Designing an antibody against the molybdopterin synthase sulfur carrier subunit

A phenylalanine on a strand, with leucine, alanine and methionine side chains nearby, is the landmark of this binding site. The target is the molybdopterin synthase sulfur carrier subunit from a hydrothermal vent metagenome, and the binder is an antibody Fv. All structures and outcomes here are computed predictions, and none has been measured.

Target sequence: MAIKILFFGILSSKTGTKETTAEVSGAATPLSDIIKELKERFPELPDGPFIYAVNEEQVATSHNIKDGDEIAIMPPFAGG

Starting design: VH: EVQLQESGPSLVKPSQTLSLTCSVTGVSLKFDFWNWIRKFPGNKFEYMGYIVYNVAYQYNPSLKSRISFTRDTSKNQFYLKLNSVTTEDTATYYCAILENDIWGAGTTVTVSS VL: DVVMTQSPVSLPVSLGDQASISCRSSQSLLDKDGDILLHWFLQKPGQSPKLLIYKASNRFSGVPDRFSGSGSGTDFTFKISRVEAEDLGVYFCFQSYAGPLTFGGGTKLEIK

Structure prediction before any mutation:
Amino acid sequence: MAIKILFFGILSSKTGTKETTAEVSGAATPLSDIIKELKERFPELPDGPFIYAVNEEQVATSHNIKDGDEIAIMPPFAGG
Amino acid sequence: EVQLQESGPSLVKPSQTLSLTCSVTGVSLKFDFWNWIRKFPGNKFEYMGYIVYNVAYQYNPSLKSRISFTRDTSKNQFYLKLNSVTTEDTATYYCAILENDIWGAGTTVTVSS
Amino acid sequence: DVVMTQSPVSLPVSLGDQASISCRSSQSLLDKDGDILLHWFLQKPGQSPKLLIYKASNRFSGVPDRFSGSGSGTDFTFKISRVEAEDLGVYFCFQSYAGPLTFGGGTKLEIK
Repeated sequence: MAIKILFFGILSSKTGTKETTAEVSGAATPLSDIIKELKERFPELPDGPFIYAVNEEQVATSHNIKDGDEIAIMPPFAGG
Repeated sequence: EVQLQESGPSLVKPSQTLSLTCSVTGVSLKFDFWNWIRKFPGNKFEYMGYIVYNVAYQYNPSLKSRISFTRDTSKNQFYLKLNSVTTEDTATYYCAILENDIWGAGTTVTVSS
Repeated sequence: DVVMTQSPVSLPVSLGDQASISCRSSQSLLDKDGDILLHWFLQKPGQSPKLLIYKASNRFSGVPDRFSGSGSGTDFTFKISRVEAEDLGVYFCFQSYAGPLTFGGGTKLEIK
């Protein structure tokens, strides 16, 4: 099961990419678990705070992620 | 080549809503920060705010109660709406990607009865 | 809001002269990564703004080396080593350190 991750502003510079994918292995996978995996994959990611959205709707990190979701991770200011 | 072009009315009456469109070619709206800036008579610039990913906005606090931004990725356009305009909103309005120094040509809006 | 104070308001010069423009911010623009988030742009008559200097001292792509910027903390200077006719217009500083972005009042560079 694949999901898409979009990095905005300085996060794209820190990760070296505007987008990546991740795998989700079960129901009730919270966004916080995805963020943890992304920080392991991209250690240059700062700790936050960030704005998160799933399928163009702003969410909290407790939001459950499902197959095909698009996750946007944005700094609170342009350019970070 | 990336290009931005503002469009909308050149004249709006006081108390009405100003609606402007920025049409974008050469790049997708998906990833960048999409800014609105205006220049008043007398060479005074004011940052109005940005939209990113249709959910994250920063509005200048002085405009917060009257302003909103939206976008339409299918048309590759993003929009400014400014409610309850007065003559003090007369300005040239620009859309921009500030990180890349890409600006529209600007559109002059006069608020007059 | 961060207040940006720019001087002079008008700067008459002869072609070939050096020009110097001052910008002062109401607070430090130095971020935690060591970047100074103060920038300079020019607007020529009838044209859209053009970035010249970013992060206090870095020339943007395609900007001639006669343009330079310096300063730190709250006091910043923009210089043109030899003014050419194409340099005429209004110069602005602006800061991207704190929202909302704020601009200096502009300096009109004109031939005396």

Residues are numbered sequentially along each chain. The target's landmark, F8, shares a nonpolar surface with L6, A53, A72 and M74. Around it are the charged K4, K18, E56 and E70 and a loop running through P75, P76, F77 and A78.

At the start, heavy-chain F31, V52 and Y53 lie against the nonpolar surface, while heavy-chain F33, Y50 and Q58 meet the loop. Heavy-chain K30 and R71 form salt bridges with target E70 and E56, respectively. Each step mutates the running best and is compared with it, and its mutations carry forward only if it comes out ahead.

1. What do heavy-chain F33Y in CDR-H1 and Y57L in CDR-H2 do together? They are expected to help, and both enter the running best. Heavy-chain F33 rests on target F8, G9, P75 and A78, whereas tyrosine lies against F77 and A78 and hydrogen bonds to the backbone of P75. Heavy-chain position 57 has no lasting contact before or after. The new hydrogen bond is a plausible source of the gain, though neither mutation is tested alone.

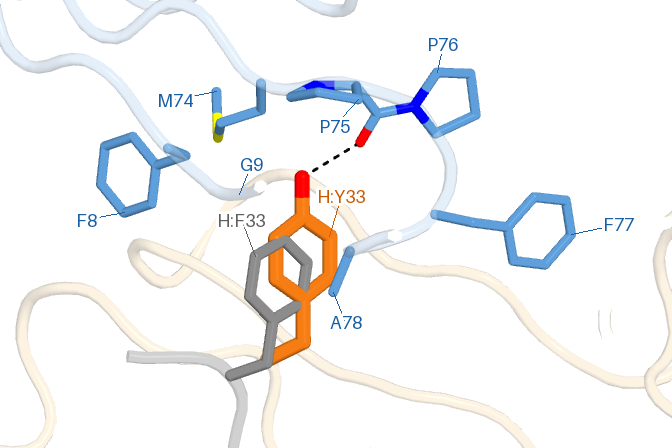
Heavy-chain F33Y, with the old side chain gray, the new one orange, and target residues including F8, P75, F77 and A78 blue. Dashes in these pictures mark polar contacts in a single prediction; only those that persist from model to model count as bonds in the text.

2. How does the design fare with heavy-chain F31S and Y33P? It comes out behind in the prediction. In the running best, heavy-chain F31 covers target L6, F8 and K18, and heavy-chain Y33 holds the loop. The variant cannot be placed reliably, so its contacts are unknown, but losing both rings probably removes useful packing.

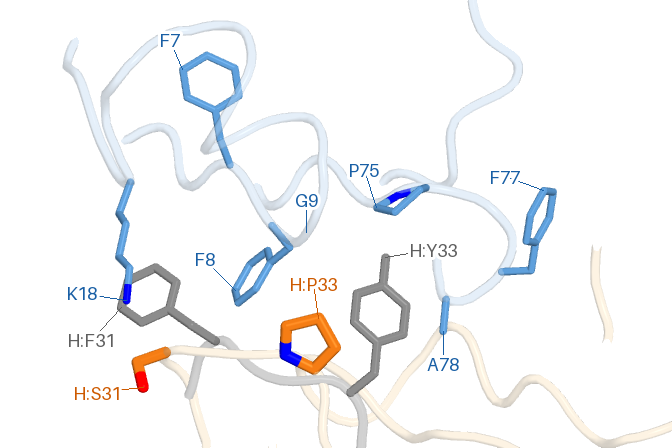
Heavy-chain Y33P and F31S beside target F8, K18, P75 and F77.

3. What if the same positions take heavy-chain F31Y and Y33A? This pair is predicted to be harmful. The new tyrosine trades packing against target L6, F8 and K18 for a hydrogen bond to E19, and the alanine only grazes target A78. Heavy-chain Y50 and Q58 gain hydrogen bonds to the target loop's backbone, which apparently do not repay the lost packing.

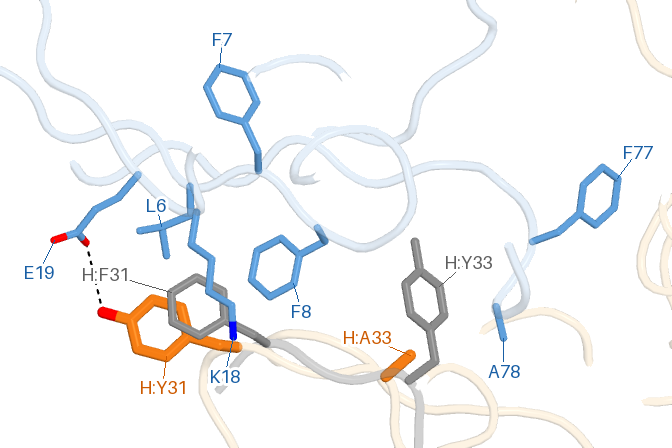
Heavy-chain F31Y and Y33A with target L6, F8, K18, E19 and A78.

4. What follows from combining heavy-chain Y33A with Y53H in CDR-H2? The result is a far poorer predicted binder, with no dependable pose. Heavy-chain Y53 ordinarily nestles among target L6, F8, A53, E56, E70, A72 and M74 and hydrogen bonds to E70. Histidine is shorter and more polar and may fill that space badly, while the alanine gives up the ring that meets the loop.

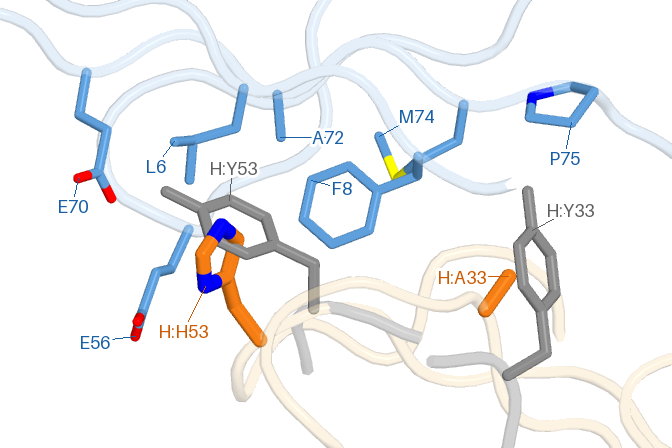
Heavy-chain Y53H and Y33A near target F8, E70, M74 and P75.

5. Do heavy-chain F31V and V52L help or hurt? They are expected to hurt greatly. Heavy-chain V52, in CDR-H2, sits against target F8 and M74, and heavy-chain F31 also reaches F8. No convincing complex emerges for the variant. Both replacements are hydrophobic, which suggests that shape matters here as well as nonpolar character.

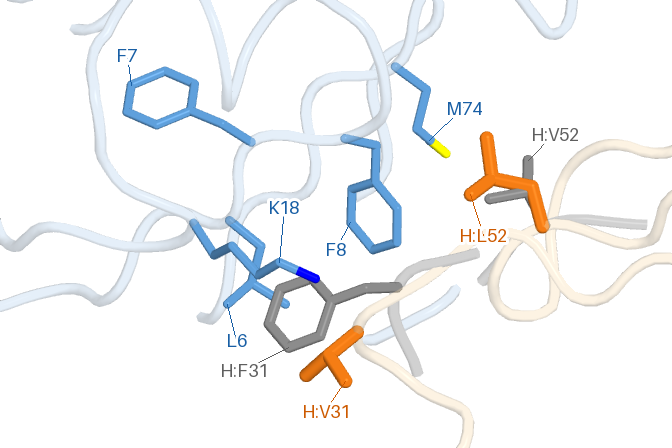
Heavy-chain F31V and V52L with target L6, F8, K18 and M74.

6. What does heavy-chain Y33D do on its own? It is computed to be unfavorable. Aspartate hydrogen bonds to the backbone of target G9, replacing the tyrosine's bond to P75 and its packing against F77 and A78. Heavy-chain D32 gains a salt bridge to target K18, while heavy-chain K30 and F31 lose some packing. This isolated change suggests that the target's largely nonpolar loop suits tyrosine better than a short, charged side chain.

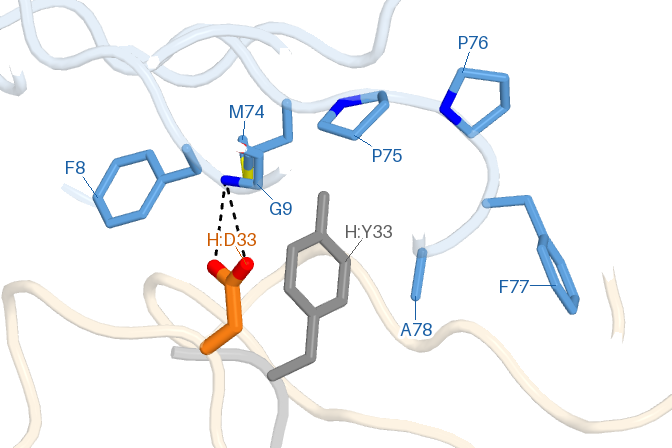
Heavy-chain Y33D beside target G9, P75, F77 and A78.

7. Where do heavy-chain K30H and F31E, both in CDR-H1, leave the design? They leave it behind in the prediction. The lysine sits near the like charge of target K4, but also leans on L6 and forms a salt bridge with E70. Histidine merely brushes target F8 and E56. Glutamate pairs with target K18, which seems too little to offset the loss of the lysine's bridge and the phenylalanine's packing.

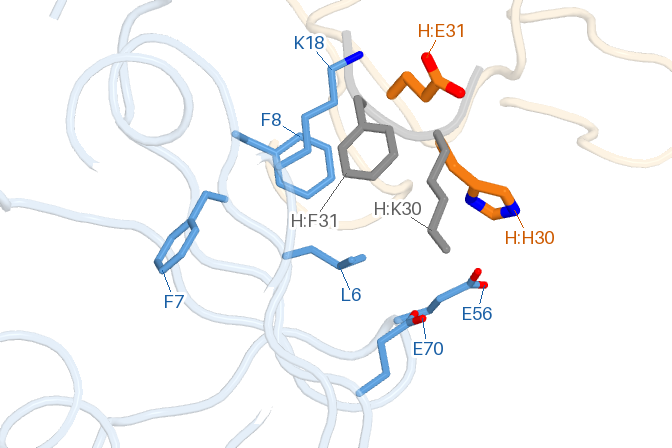
Heavy-chain K30H and F31E with target L6, F8, K18 and E70.

8. What is the effect of heavy-chain F31Y with Y53R? The pair is predicted to be very harmful, and the binder's placement becomes uncertain. Arginine might seem suited to target E56 and E70, but the tyrosine it replaces also contacts the nonpolar L6, F8, A72 and M74. Burying a charge there is probably costly, although heavy-chain F31Y may contribute too.

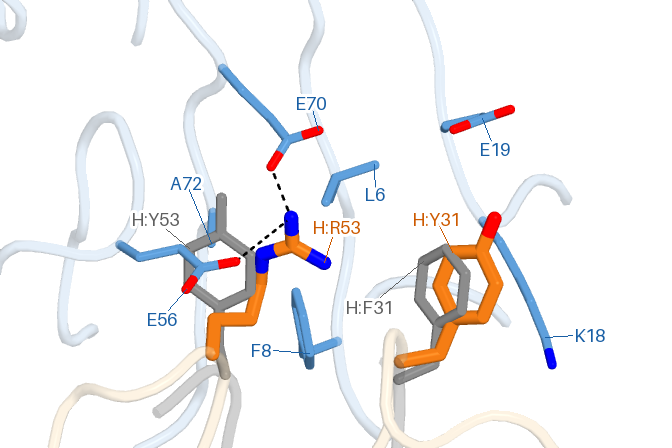
Heavy-chain Y53R and F31Y near target L6, F8, E19, E56 and E70.

9. How do heavy-chain Y50F and V55D, both in CDR-H2, affect the design? They are computed to be strongly unfavorable. Heavy-chain Y50 lies against target P76 and F77 and hydrogen bonds to the P76 backbone, while heavy-chain V55 skims target A53, Q58 and M74. The variant has no trustworthy pose. The missing hydroxyl could be responsible, as could a new negative charge near target E56 and E57.

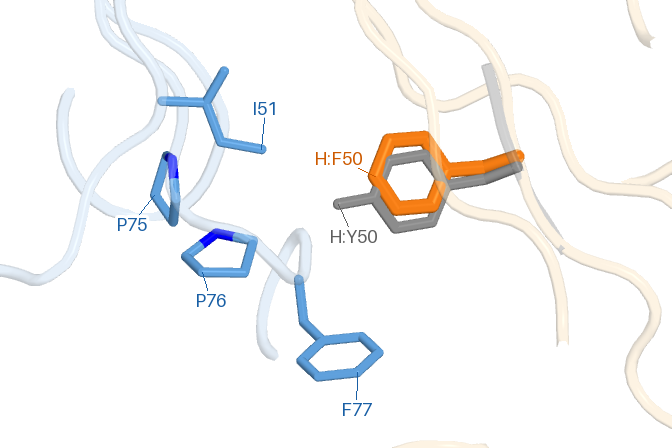
Heavy-chain Y50F, laid onto the earlier design's pose, with target I51, P75, P76 and F77.

10. What about heavy-chain Y33E with V55I? Together they make a poorer predicted binder. Isoleucine settles against target Q58 and M74, which valine hardly reaches. Glutamate, however, loses the tyrosine's hold on target P75, F77 and A78 and only brushes G9. The loss at the loop plausibly outweighs anything the isoleucine adds.

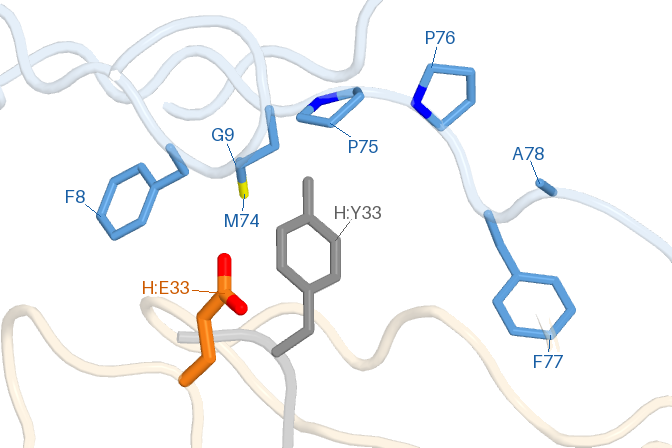
Heavy-chain Y33E beside target G9, P75, F77 and A78.

11. What happens with heavy-chain V55F and light-chain G99T in CDR-L3? The combination is expected to hurt. Both original residues make only glancing contact, the valine with target A53, Q58 and M74 and the glycine with target F77. Larger side chains may crowd these edges, but without a reliable pose the contacts cannot explain the result.

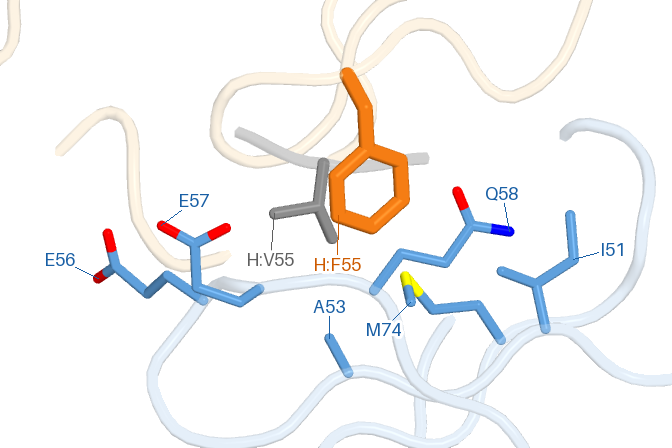
Heavy-chain V55F with target A53, E57, Q58 and M74.

12. How does heavy-chain Y33A fare alongside V55L? The design falls far behind in the prediction and has no well-defined complex. Alanine cannot reproduce the tyrosine's hydrogen bond to target P75. Leucine branches farther from the backbone than valine and may fit awkwardly near target Q58 and M74, but the two effects cannot be separated.

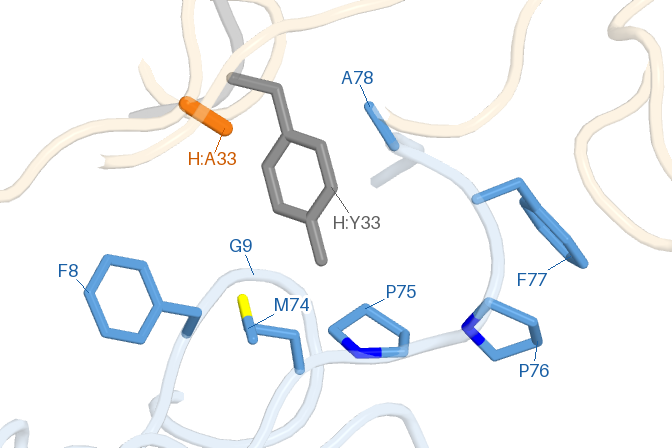
Heavy-chain Y33A near target P75, P76, F77 and A78.

13. What comes of heavy-chain Y53R with E99L in CDR-H3? This is a much poorer predicted binder. Heavy-chain E99 has only faint contact with target A78, whereas heavy-chain Y53 lies at the heart of the interface. The variant cannot be positioned with confidence. As in step 8, the arginine is the likelier cause, though it is not isolated.

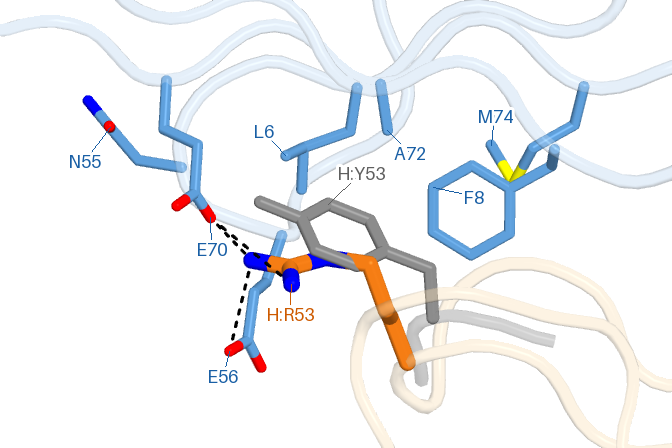
Heavy-chain Y53R among target L6, F8, E56, E70 and M74.

14. What do heavy-chain V55I and light-chain A98S in CDR-L3 do together? They are predicted to be helpful, and both join the running best. Isoleucine turns the valine's marginal contact with target A53, Q58 and M74 into steady packing. The light-chain alanine grazes target F77, while serine has no persistent contact. Better filling by isoleucine is a reasonable inference, and in step 10 heavy-chain Y33E may have masked it.

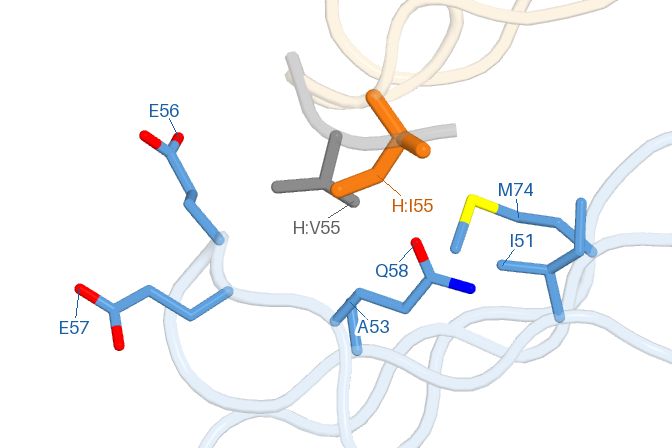
Heavy-chain V55I with target A53, Q58 and M74.

15. How does the design respond to heavy-chain V52S and Y53R? These mutations are expected to hurt severely, and no reliable pose results. They remove the valine lying against target F8 and M74 along with the tyrosine, which now hydrogen bonds to the backbone of target E56 as well as to E70. Polar replacements probably match this nonpolar surface poorly.

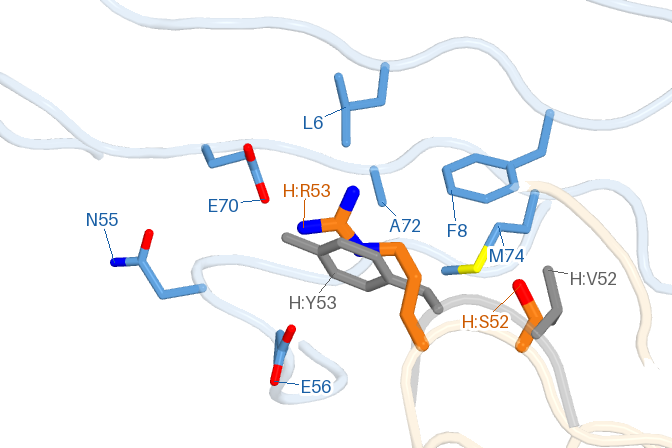
Heavy-chain Y53R and V52S, laid onto the earlier design's pose, with target F8, E56, E70 and M74.

16. What is the effect of heavy-chain Q58D in CDR-H2 with light-chain K32Y in CDR-L1? The pair comes out ahead in the prediction and is carried forward. Heavy-chain position 58 has no stable contact before or after, and the light-chain lysine's slight touch on target G48 disappears. Heavy-chain Y50 also stops packing against target P76. These contacts do not account for the gain.

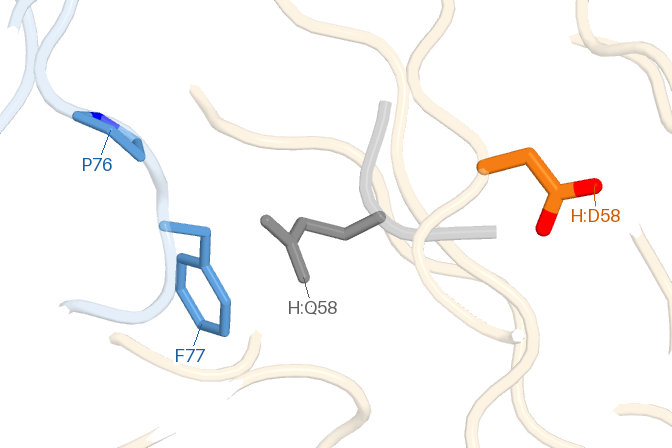
Heavy-chain Q58D near target P76 and F77.

17. Do heavy-chain Y53F and Y59P, both in CDR-H2, help or hurt? They are computed to be highly unfavorable. Phenylalanine stays against target F8, A53, E56, A72 and M74, but loses contact with L6 and E70 and the hydrogen bond to the E56 backbone. Proline gives up a faint contact with target P76, and heavy-chain K30 and F31 lose packing, though light-chain D33 gains a salt bridge to target K14. The hydroxyl that bonds to target E70 looks important, but proline could also distort the binder's backbone.

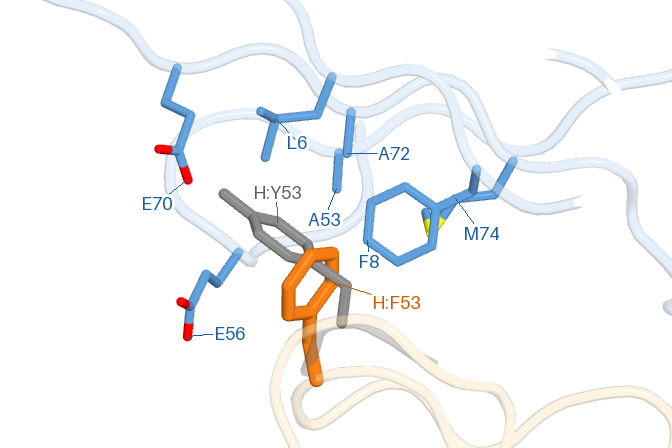
Heavy-chain Y53F among target L6, F8, E56, E70 and M74.

18. What does heavy-chain A56P in CDR-H2 do alone? It gives a better predicted binder, which becomes the running best. Neither alanine nor proline touches the target steadily. Next door, heavy-chain I55 gains packing against target E57, while heavy-chain Y53 loses its hydrogen bond to the backbone of target E56. Proline restricts backbone motion, so it may act indirectly by holding CDR-H2 in a suitable shape.

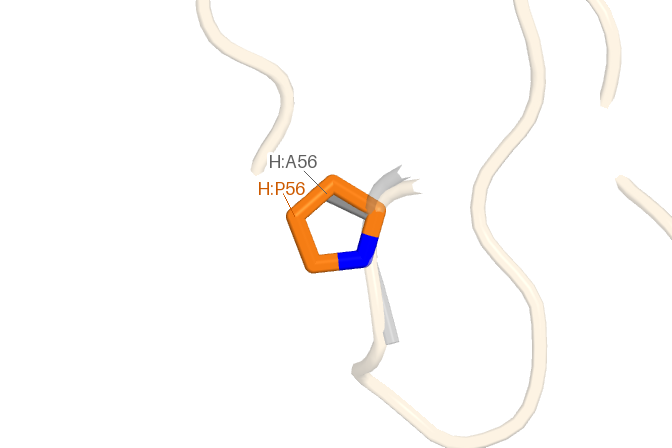
Heavy-chain A56P, with no target residue close enough to be drawn.

The design from step 18 is the best overall and comes out far ahead of the start in the prediction. It carries heavy-chain F33Y, V55I, A56P, Y57L and Q58D, plus light-chain K32Y and A98S, and its interface is modelled with confidence.

Final design: VH: EVQLQESGPSLVKPSQTLSLTCSVTGVSLKFDYWNWIRKFPGNKFEYMGYIVYNIPLDYNPSLKSRISFTRDTSKNQFYLKLNSVTTEDTATYYCAILENDIWGAGTTVTVSS VL: DVVMTQSPVSLPVSLGDQASISCRSSQSLLDYDGDILLHWFLQKPGQSPKLLIYKASNRFSGVPDRFSGSGSGTDFTFKISRVEAEDLGVYFCFQSYSGPLTFGGGTKLEIK

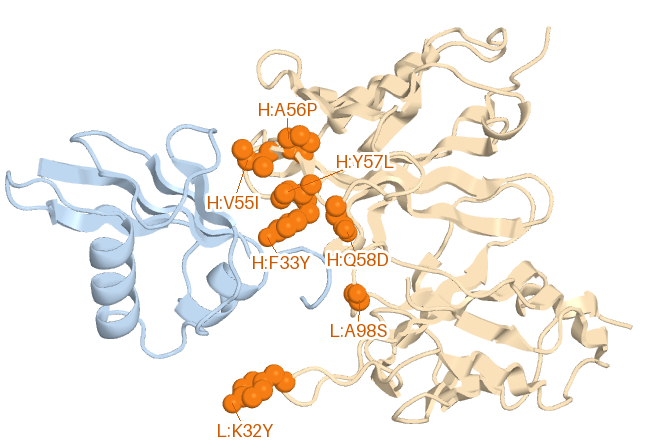
The whole final complex, with the target pale blue, the binder pale orange and the side chains that differ from the start as orange spheres.

The predictions favor a binder that covers the nonpolar surface around target F8 with closely fitting aromatic and aliphatic side chains. Tyrosine at heavy-chain 53 is central, packing broadly and hydrogen bonding to target E70. It is flanked by phenylalanine at heavy-chain 31 and valine at heavy-chain 52. Tyrosine at heavy-chain 33 bonds to the backbone of target P75 and, in the final design, also rests on F8.

At the rim, the favored design has isoleucine at heavy-chain 55 against target A53, E57 and Q58, and leucine at heavy-chain 57 against target I51, with a proline between them that may steady the loop. Heavy-chain N54 lies against target E56, and the positive charges of heavy-chain K30 and R71 meet target E70 and E56.

The predictions argue against small or acidic residues at heavy-chain 33, against replacing heavy-chain Y53, F31 or V52, and against aspartate, leucine or phenylalanine at heavy-chain 55. Apart from heavy-chain Y33D, these cautions rest on paired mutations, so individual blame is uncertain. Across the steps, a new hydrogen bond or salt bridge is not predicted to pay off when it costs an aromatic ring's packing.